# Mutating a nanobody against an acyl carrier protein

Target, acyl carrier protein from an unclassified Kitasatospora: MATTTEHGPVVADIIGIFADILDADGEISPDSDFFESGGNSVLAGVLVAKLQKAFQAKVTIREVFAASTPAQLADVVVARAAAPR

Starting nanobody, numbered sequentially along the chain: DVQLQESGGGSVQAGGSLTLSCTASGLLVRLNLMGWYRQAPGKERELIATISAIGRTDYKDSVQGRFIITRDNTGDNTKSTVTLQMNRLKPEDTAVYYCNTQDFRTKENTWGQGTRVTVSS

Co-folded model of the target and the binder:
């Protein structure tokens, strides 16, 4: 009956997004690097678009290259969701 | 701090439907996990449904297919509204229903005051 992961709900959501984009079944962890897991610059653009829509947060492609794991991206997402528009 | 305001509830005949609503207010609350718990007389409070910031849902088996949780995170960044549509209600669904939010950083839970649902046979 745990309904959350040990890493929190934002990280869990990003893991799901990675898995969807990379077509990876159950092998994405909080520390999985998007590019080492089969990502590329085209797919990074897809990731940026999904993150922006899902979290209403202006995450940039530069930030994805710099923060390429779900745990790292969760911090970016939180920061951008807190920022004034 | 997060504030929760619940509404809905009441009495209904078996087979009927009810809608519960909960508005969470607070800084960055739209990132929290939201959900519903219930507590029947003499029983422990049990989790029945959750919904994440991006709409990922999970349901307890006993309500799967009858209850639908939805979430509106549009608009104000400091509010999130969660709705529980309860269909084909059974007397066993009689309980006090509690809105819940889990802080996205600390994982601490906050519950609302509860709303009573009574299902008559």
């Amino acid at each position: 009956m745990a309904t959350t992961t040990e890493h929190g709900p934002v990280v869990a959501d990003i893991i799901g997004i990675f898995a969807d984009i990379l077509d990876a079944d159950g092998e994405i962890s909080p520390d999985s690097d998007f590019f080492e897991s089969g990502g590329n610059s085209v797919l990074a653009g897809v990731l940026v678009a999904k993150l922006q829509k899902a979290f209403q947060a202006k995450v940039t492609i530069r930030e994805v290259f710099a923060a390429s794991t779900p745990a790292q991206l969760a911090d970016v997402v939180v920061a951008r969701a807190a920022a004034p528009r | 701090d997060v504030q929760l305001q619940e509404s809905g509830g009441g009495s209904v005949q078996a087979g009927g439907s009810l809608t519960l609503s909960c508005t969470a207010s607070g800084l960055l609350v739209r990132l929290n996990l939201m959900g519903w718990y219930r507590q029947a007389p003499g029983k422990e409070r049990e989790l029945i449904a959750t919904i994440s910031a991006i709409g990922r849902t999970d349901y307890k088996d006993s309500v799967q297919g009858r209850f639908i949780i939805t979430r509106d995170n549009t608009g104000d960044n400091t509010k999130s509204t969660v709705t529980l549509q309860m269909n084909r209600l059974k007397p066993e669904d009689t309980a006090v229903y509690y809105c819940n939010t889990q802080d996205f950083r600390t994982k601490e839970n906050t519950w609302g005051q509860g709303t009573r649902v009574t299902v008559s046979s």

Every structure and outcome here is a model's prediction, not a laboratory measurement.

## Step 1: A to L at position 53, F to N at position 104

Binder A53 grazes target D13, A54 and F55, while binder F104 packs against target V10 and V78. Does the variant hold on as well as the starting design?

Yes, it is predicted to hold better, and becomes the reference, the design later steps build on. L53 packs against target F55, plausibly a good hydrophobic match, while N104 makes only glancing contact. Neither mutation can take sole credit.

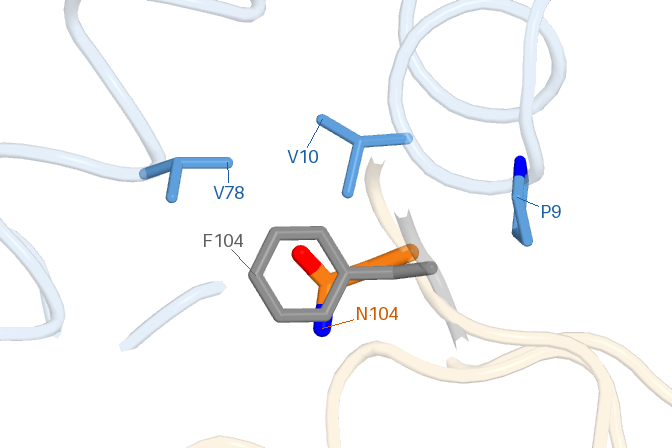
F to N at position 104 near target P9, V10 and V78, with the old side chain gray, the new orange and the target blue. Here and below, any dashes link polar atoms that lie close in one sampled model; the text counts only contacts that most of the models share.

## Step 2: L to A at position 31

Binder L31, in CDR1, packs against target V10 and F55. Does alanine improve binding?

No, predicted binding is far worse, with no reliable pose. Alanine is probably too short to fill this hydrophobic patch.

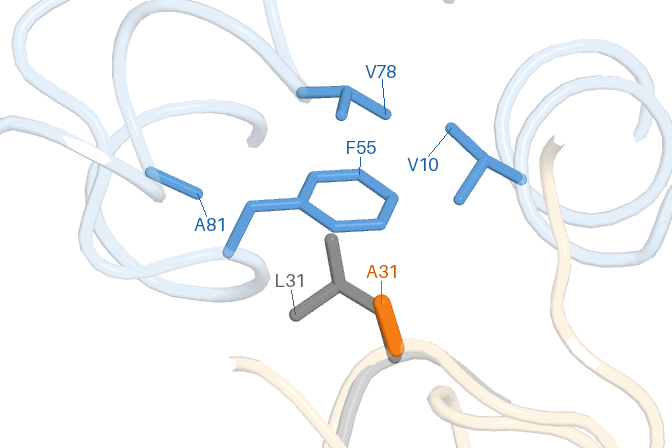
L to A at position 31, overlaid on the earlier pose, near target V10 and F55.

## Step 3: L to M at position 31, D to P at position 58

Binder L31 rests on target V10 and F55; binder D58 has no lasting contact. Could these mutations cost some grip?

Yes, the modelled grip loosens. M31 keeps leucine's partners and adds target V78 and A81, while P58 stays clear, so contacts do not explain the loss. Methionine's flexibility or proline's strain on CDR2 might.

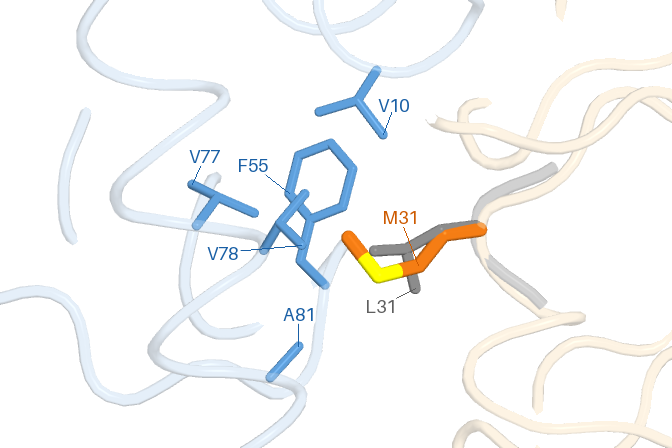
L to M at position 31 near target V10, F55, V78 and A81.

## Step 4: L to R at position 31, L to W at position 53, D to Q at position 103

Binder L31 and L53 share target F55, and binder D103 brushes target P9. What is the verdict?

Unfavorable: expected binding is much weaker, and no trustworthy pose emerges. A charge on the hydrophobic patch and a bulky indole nearby are both suspects.

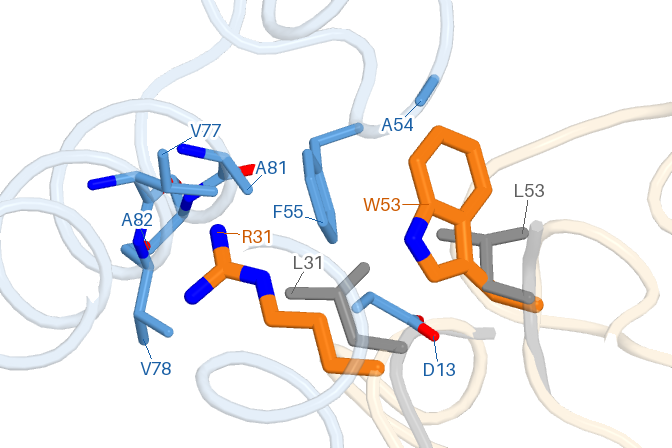
L to R at position 31 and L to W at position 53, overlaid on the earlier pose, near target D13, A54 and F55.

## Step 5: K to S at position 107

Binder K107, in CDR3, lies along target T5 through G8 and hydrogen-bonds to the backbone of E6. Is binding lower or higher with serine?

Higher, by prediction, and this becomes the reference. S107 only skims the target, but binder N104 now packs on target V10 and forms a backbone-to-backbone hydrogen bond with it. Releasing lysine's contacts may let CDR3 settle better.

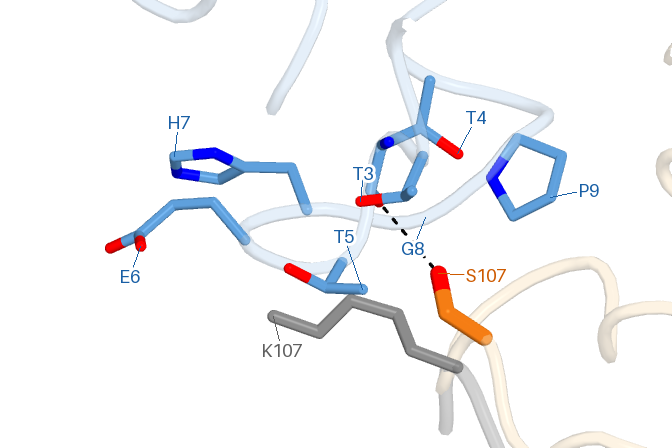
K to S at position 107 beside target T3 through P9.

## Step 6: N to Y at position 104, S to G at position 107

Binder N104 packs and hydrogen-bonds with target V10, and binder S107 skims the target's N-terminal stretch. Does the variant hold on as well?

No, it is predicted to hold less well. Y104 packs on target V10 and V78 without the backbone bond, G107 loses contact, and binder R105 loses its salt bridge to target D75. The ring or glycine's flexibility may unsettle the loop.

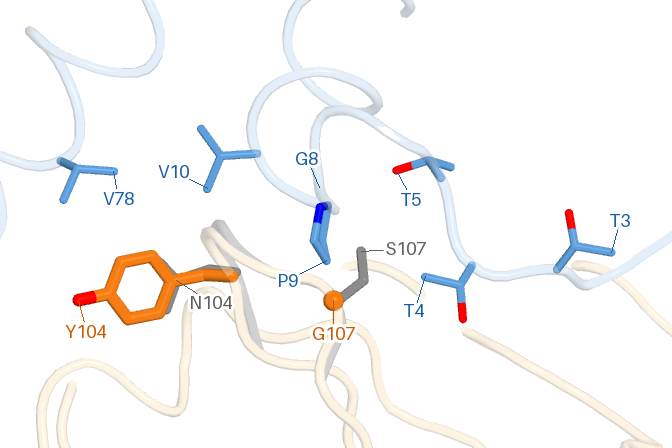
N to Y at position 104 and S to G at position 107 near target P9, V10 and V78.

## Step 7: D to N at position 103

Binder D103 lightly touches target P9. Does removing its charge improve binding?

No, computed binding stays about the same, and the reference stands. N103 touches P9 just as lightly, suggesting the charge matters little.

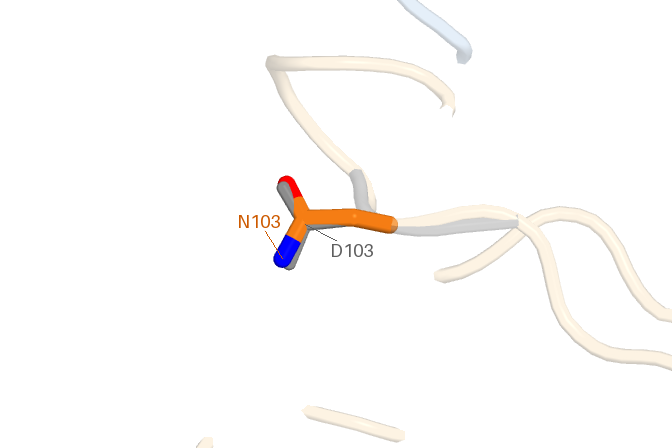
D to N at position 103, with no target residue close enough to draw.

## Step 8: L to V at position 31, L to A at position 53, S to F at position 107

Binder L31 and L53 pack on target F55, with L53's backbone also bonding to target D13. Binder S107 makes only light contact. Could these mutations cost some grip?

Yes, the predicted grip loosens greatly, leaving no dependable pose. Shortening both leucines probably uncovers F55, though F107 may contribute.

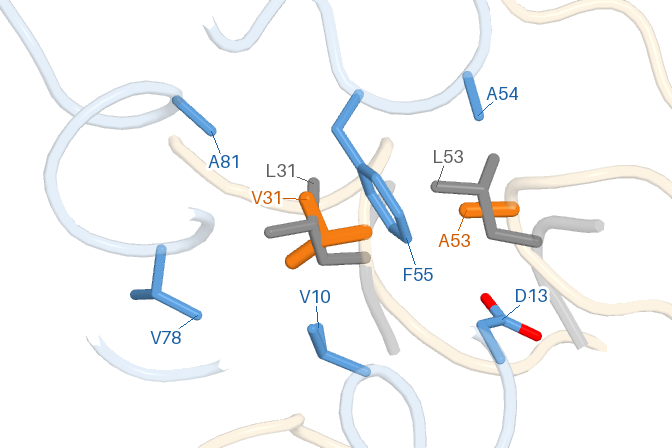
L to V at position 31 and L to A at position 53 near target V10, D13 and F55.

## Step 9: L to P at position 33, L to A at position 53, N to F at position 104

Binder L33, L53 and N104 rest on target P9, F55 and V10, respectively. What is the verdict?

Unfavorable: modelled binding is much weaker, and the pose moves. P33 still meets target P9, but A53 no longer reaches target F55, and F104 gains packing while losing the backbone bond. These losses may outweigh the added contact.

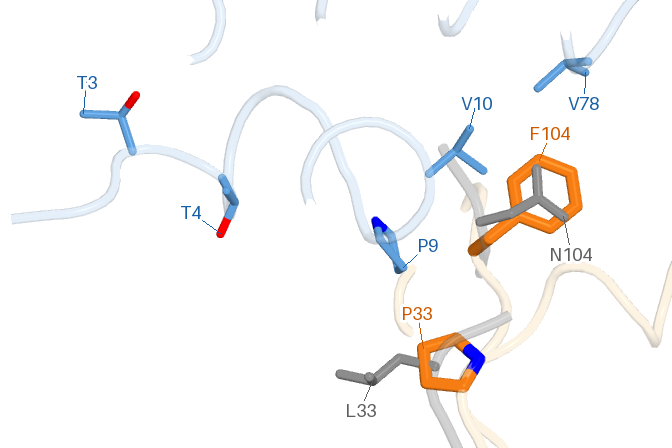
N to F at position 104 and L to P at position 33 near target P9, V10 and V78.

## Step 10: N to F at position 104

Binder N104 pairs its backbone with target V10. Is binding lower or higher with phenylalanine alone?

Much lower, by prediction. F104 packs on target V10 and V78, but the pose shifts, and both the backbone bond and binder R105's salt bridge disappear. The ring likely pushes the loop out of hydrogen-bonding position.

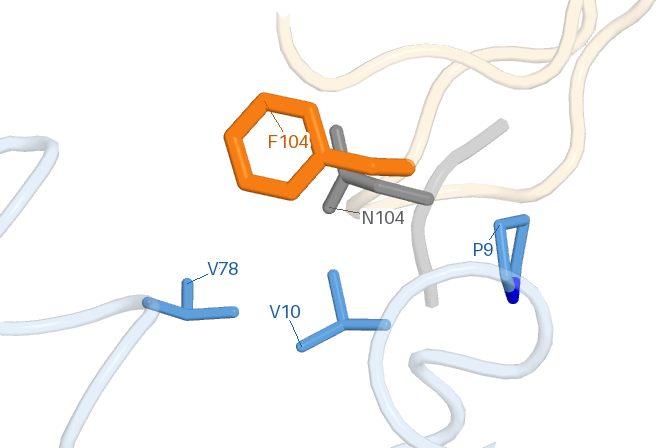
N to F at position 104 near target P9, V10 and V78.

## Step 11: V to I at position 29, R to K at position 56, S to Y at position 107

Binder V29 has no lasting contact, binder R56 packs on target A12 and salt-bridges to D13, and binder S107 skims the N-terminal stretch. Does the variant hold on as well?

Yes, it is expected to hold better, and becomes the reference. Neither I29 nor K56 keeps a contact. Y107 packs along target H7, G8 and P9 and bonds to H7's backbone, while binder R105 gains a backbone pairing with target G8. Tyrosine's broad, polar-tipped ring plausibly drives the gain, but is not tested alone.

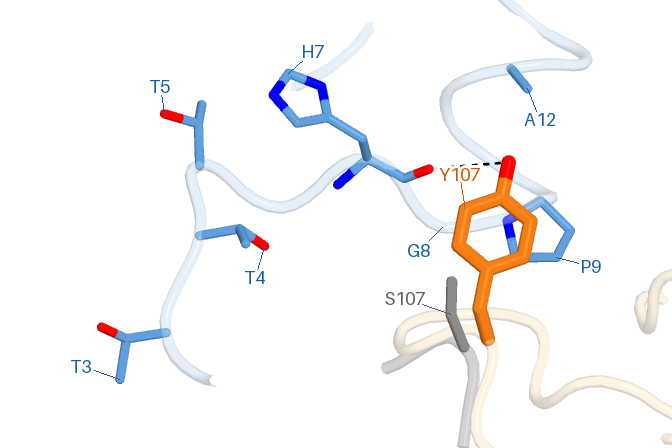
S to Y at position 107 near target H7, G8 and P9.

## Step 12: R to L at position 30, L to W at position 31, Y to S at position 107

Binder R30 bonds to target A54's backbone and packs on Q56. Binder L31 covers target V10 and F55, and binder Y107 lines target H7 through P9. Do these mutations improve binding?

No, predicted binding is far worse, without a credible pose. Lost hydrogen bonds and an oversized W31 could each contribute.

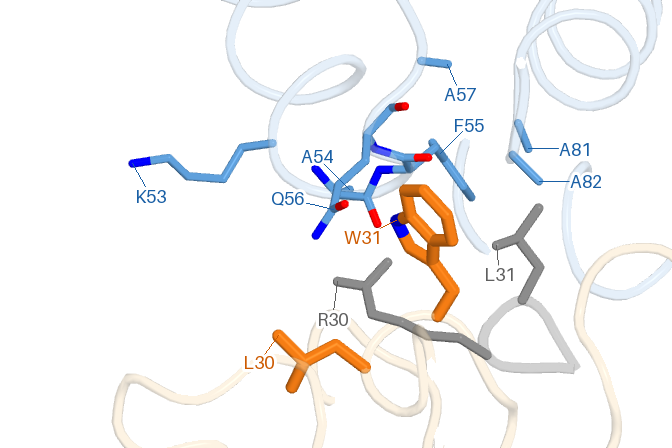
L to W at position 31 and R to L at position 30 near target A54, F55 and Q56.

## Step 13: N to F at position 104, alongside Y107

Binder N104 still pairs with target V10. Could phenylalanine cost some grip in this setting?

Yes, the computed grip loosens sharply. F104 packs on target H7, P9, V10 and V78, yet its backbone bond goes, as do binder R105's links to target G8 and D75. Extra packing again seems a poor trade for polar contacts.

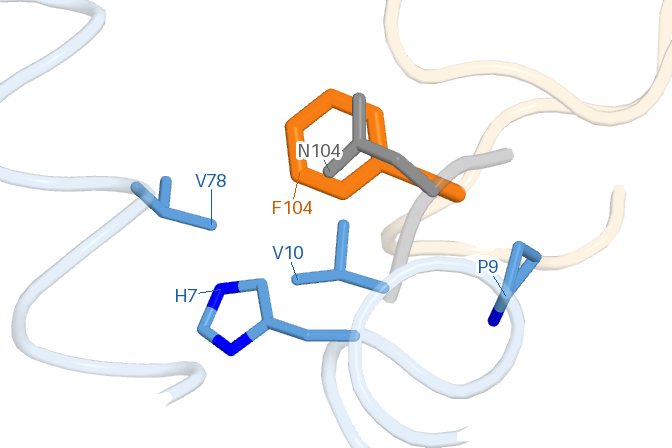
N to F at position 104 near target H7, P9, V10 and V78.

## Step 14: D to I at position 103, Y to H at position 107

Binder D103 brushes target P9, and binder Y107 lies along target H7 through P9. What is the verdict?

Unfavorable: predicted binding is much weaker, with a shifted pose. I103 packs on P9, but H107 loses contact, and binder N104 and R105 lose their backbone pairings. Either mutation might dislodge CDR3.

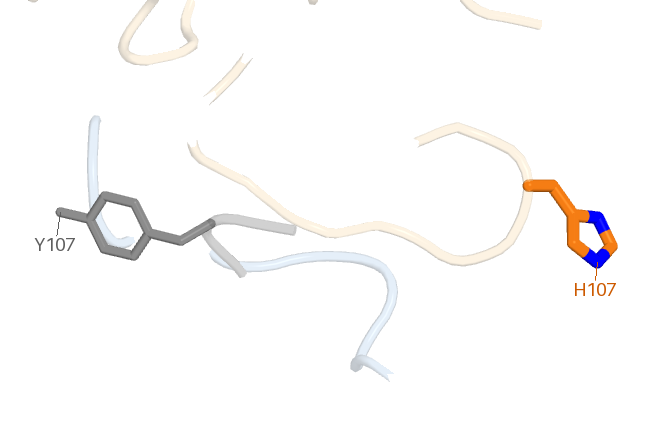
Y to H at position 107, with the old binder overlaid on the new pose and no target residue close enough to draw.

## Step 15: N to F at position 32, Y to T at position 107

Binder N32 grazes target P9, which binder Y107 packs against. Is binding lower or higher afterward?

Far lower in the model, with no convincing pose. Threonine probably cannot cover tyrosine's surface, but the small S107 was tolerated earlier, so F32 may share the blame.

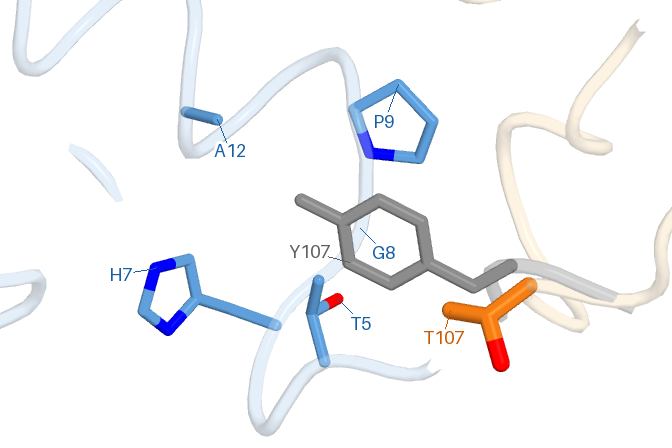
Y to T at position 107 near target H7, G8 and P9.

## Step 16: R to P at position 105

Binder R105 pairs its backbone with target G8 and salt-bridges to target D75. Does the variant hold on as well?

No, it is predicted to hold far less well, and its pose is uncertain. Proline has neither a positive charge nor a backbone NH, so it likely disrupts both links.

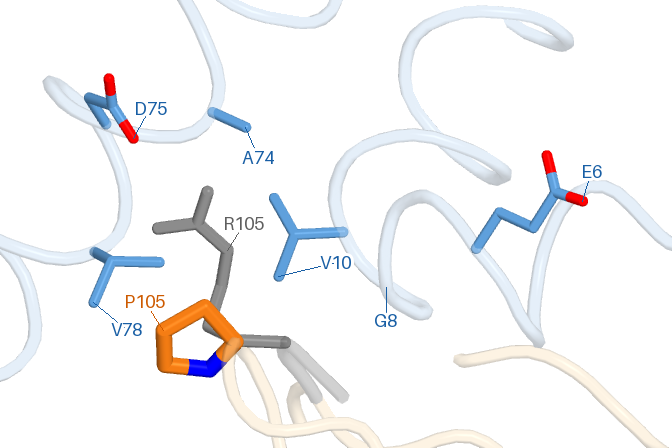
R to P at position 105 near target G8 and D75.

## Step 17: S to E at position 52, I to Y at position 54, R to S at position 105

Binder S52 hydrogen-bonds to target D13, binder I54 packs on target D13 and I17, and binder R105 engages target G8 and D75. Do these mutations improve binding?

No, expected binding is far worse, with no reliable pose. Glutamate may repel D13, tyrosine may crowd the helix, and serine cannot form the salt bridge; their effects are not separated.

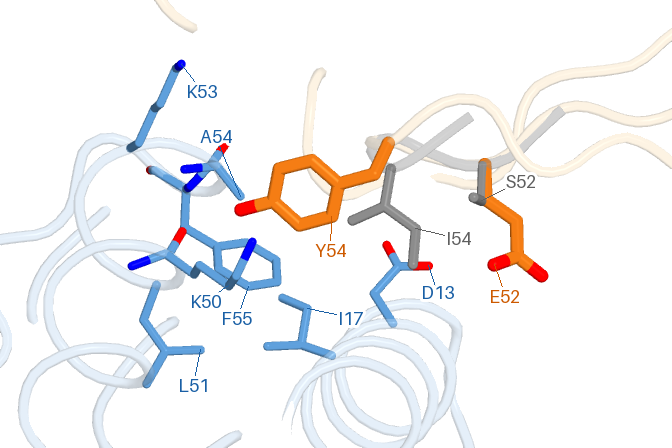
I to Y at position 54 and S to E at position 52, overlaid on the earlier pose, near target D13 and I17.

## What this target wants

The best design comes from step 11 and carries I29, L53, K56, N104 and Y107. It is predicted to bind far better than the start, with a confidently modelled interface.

Its sequence: DVQLQESGGGSVQAGGSLTLSCTASGLLIRLNLMGWYRQAPGKERELIATISLIGKTDYKDSVQGRFIITRDNTGDNTKSTVTLQMNRLKPEDTAVYYCNTQDNRTYENTWGQGTRVTVSS

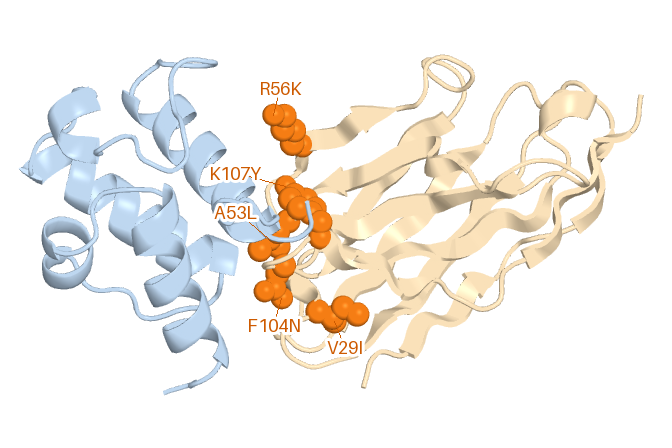
The final complex, with the target pale blue, the binder pale orange and side chains differing from the start as orange spheres.

The predictions favor medium-sized hydrophobic side chains on the target's helices: binder L31 on target V10 and F55, binder L53 on F55, and binder I54 by target I17. Around them, binder S52 hydrogen-bonds to target D13, and binder R30 to target A54's backbone.

In CDR3, they favor a compact N104 that permits backbone pairing with target V10, a positive R105 facing target D75, and Y107 along target H7 through P9. Binder position 103 accepts aspartate or asparagine.

They disfavor alanine at binder position 31, aromatic rings at 104 and proline at 105. More packing is not expected to help when it costs CDR3 its backbone hydrogen bonds.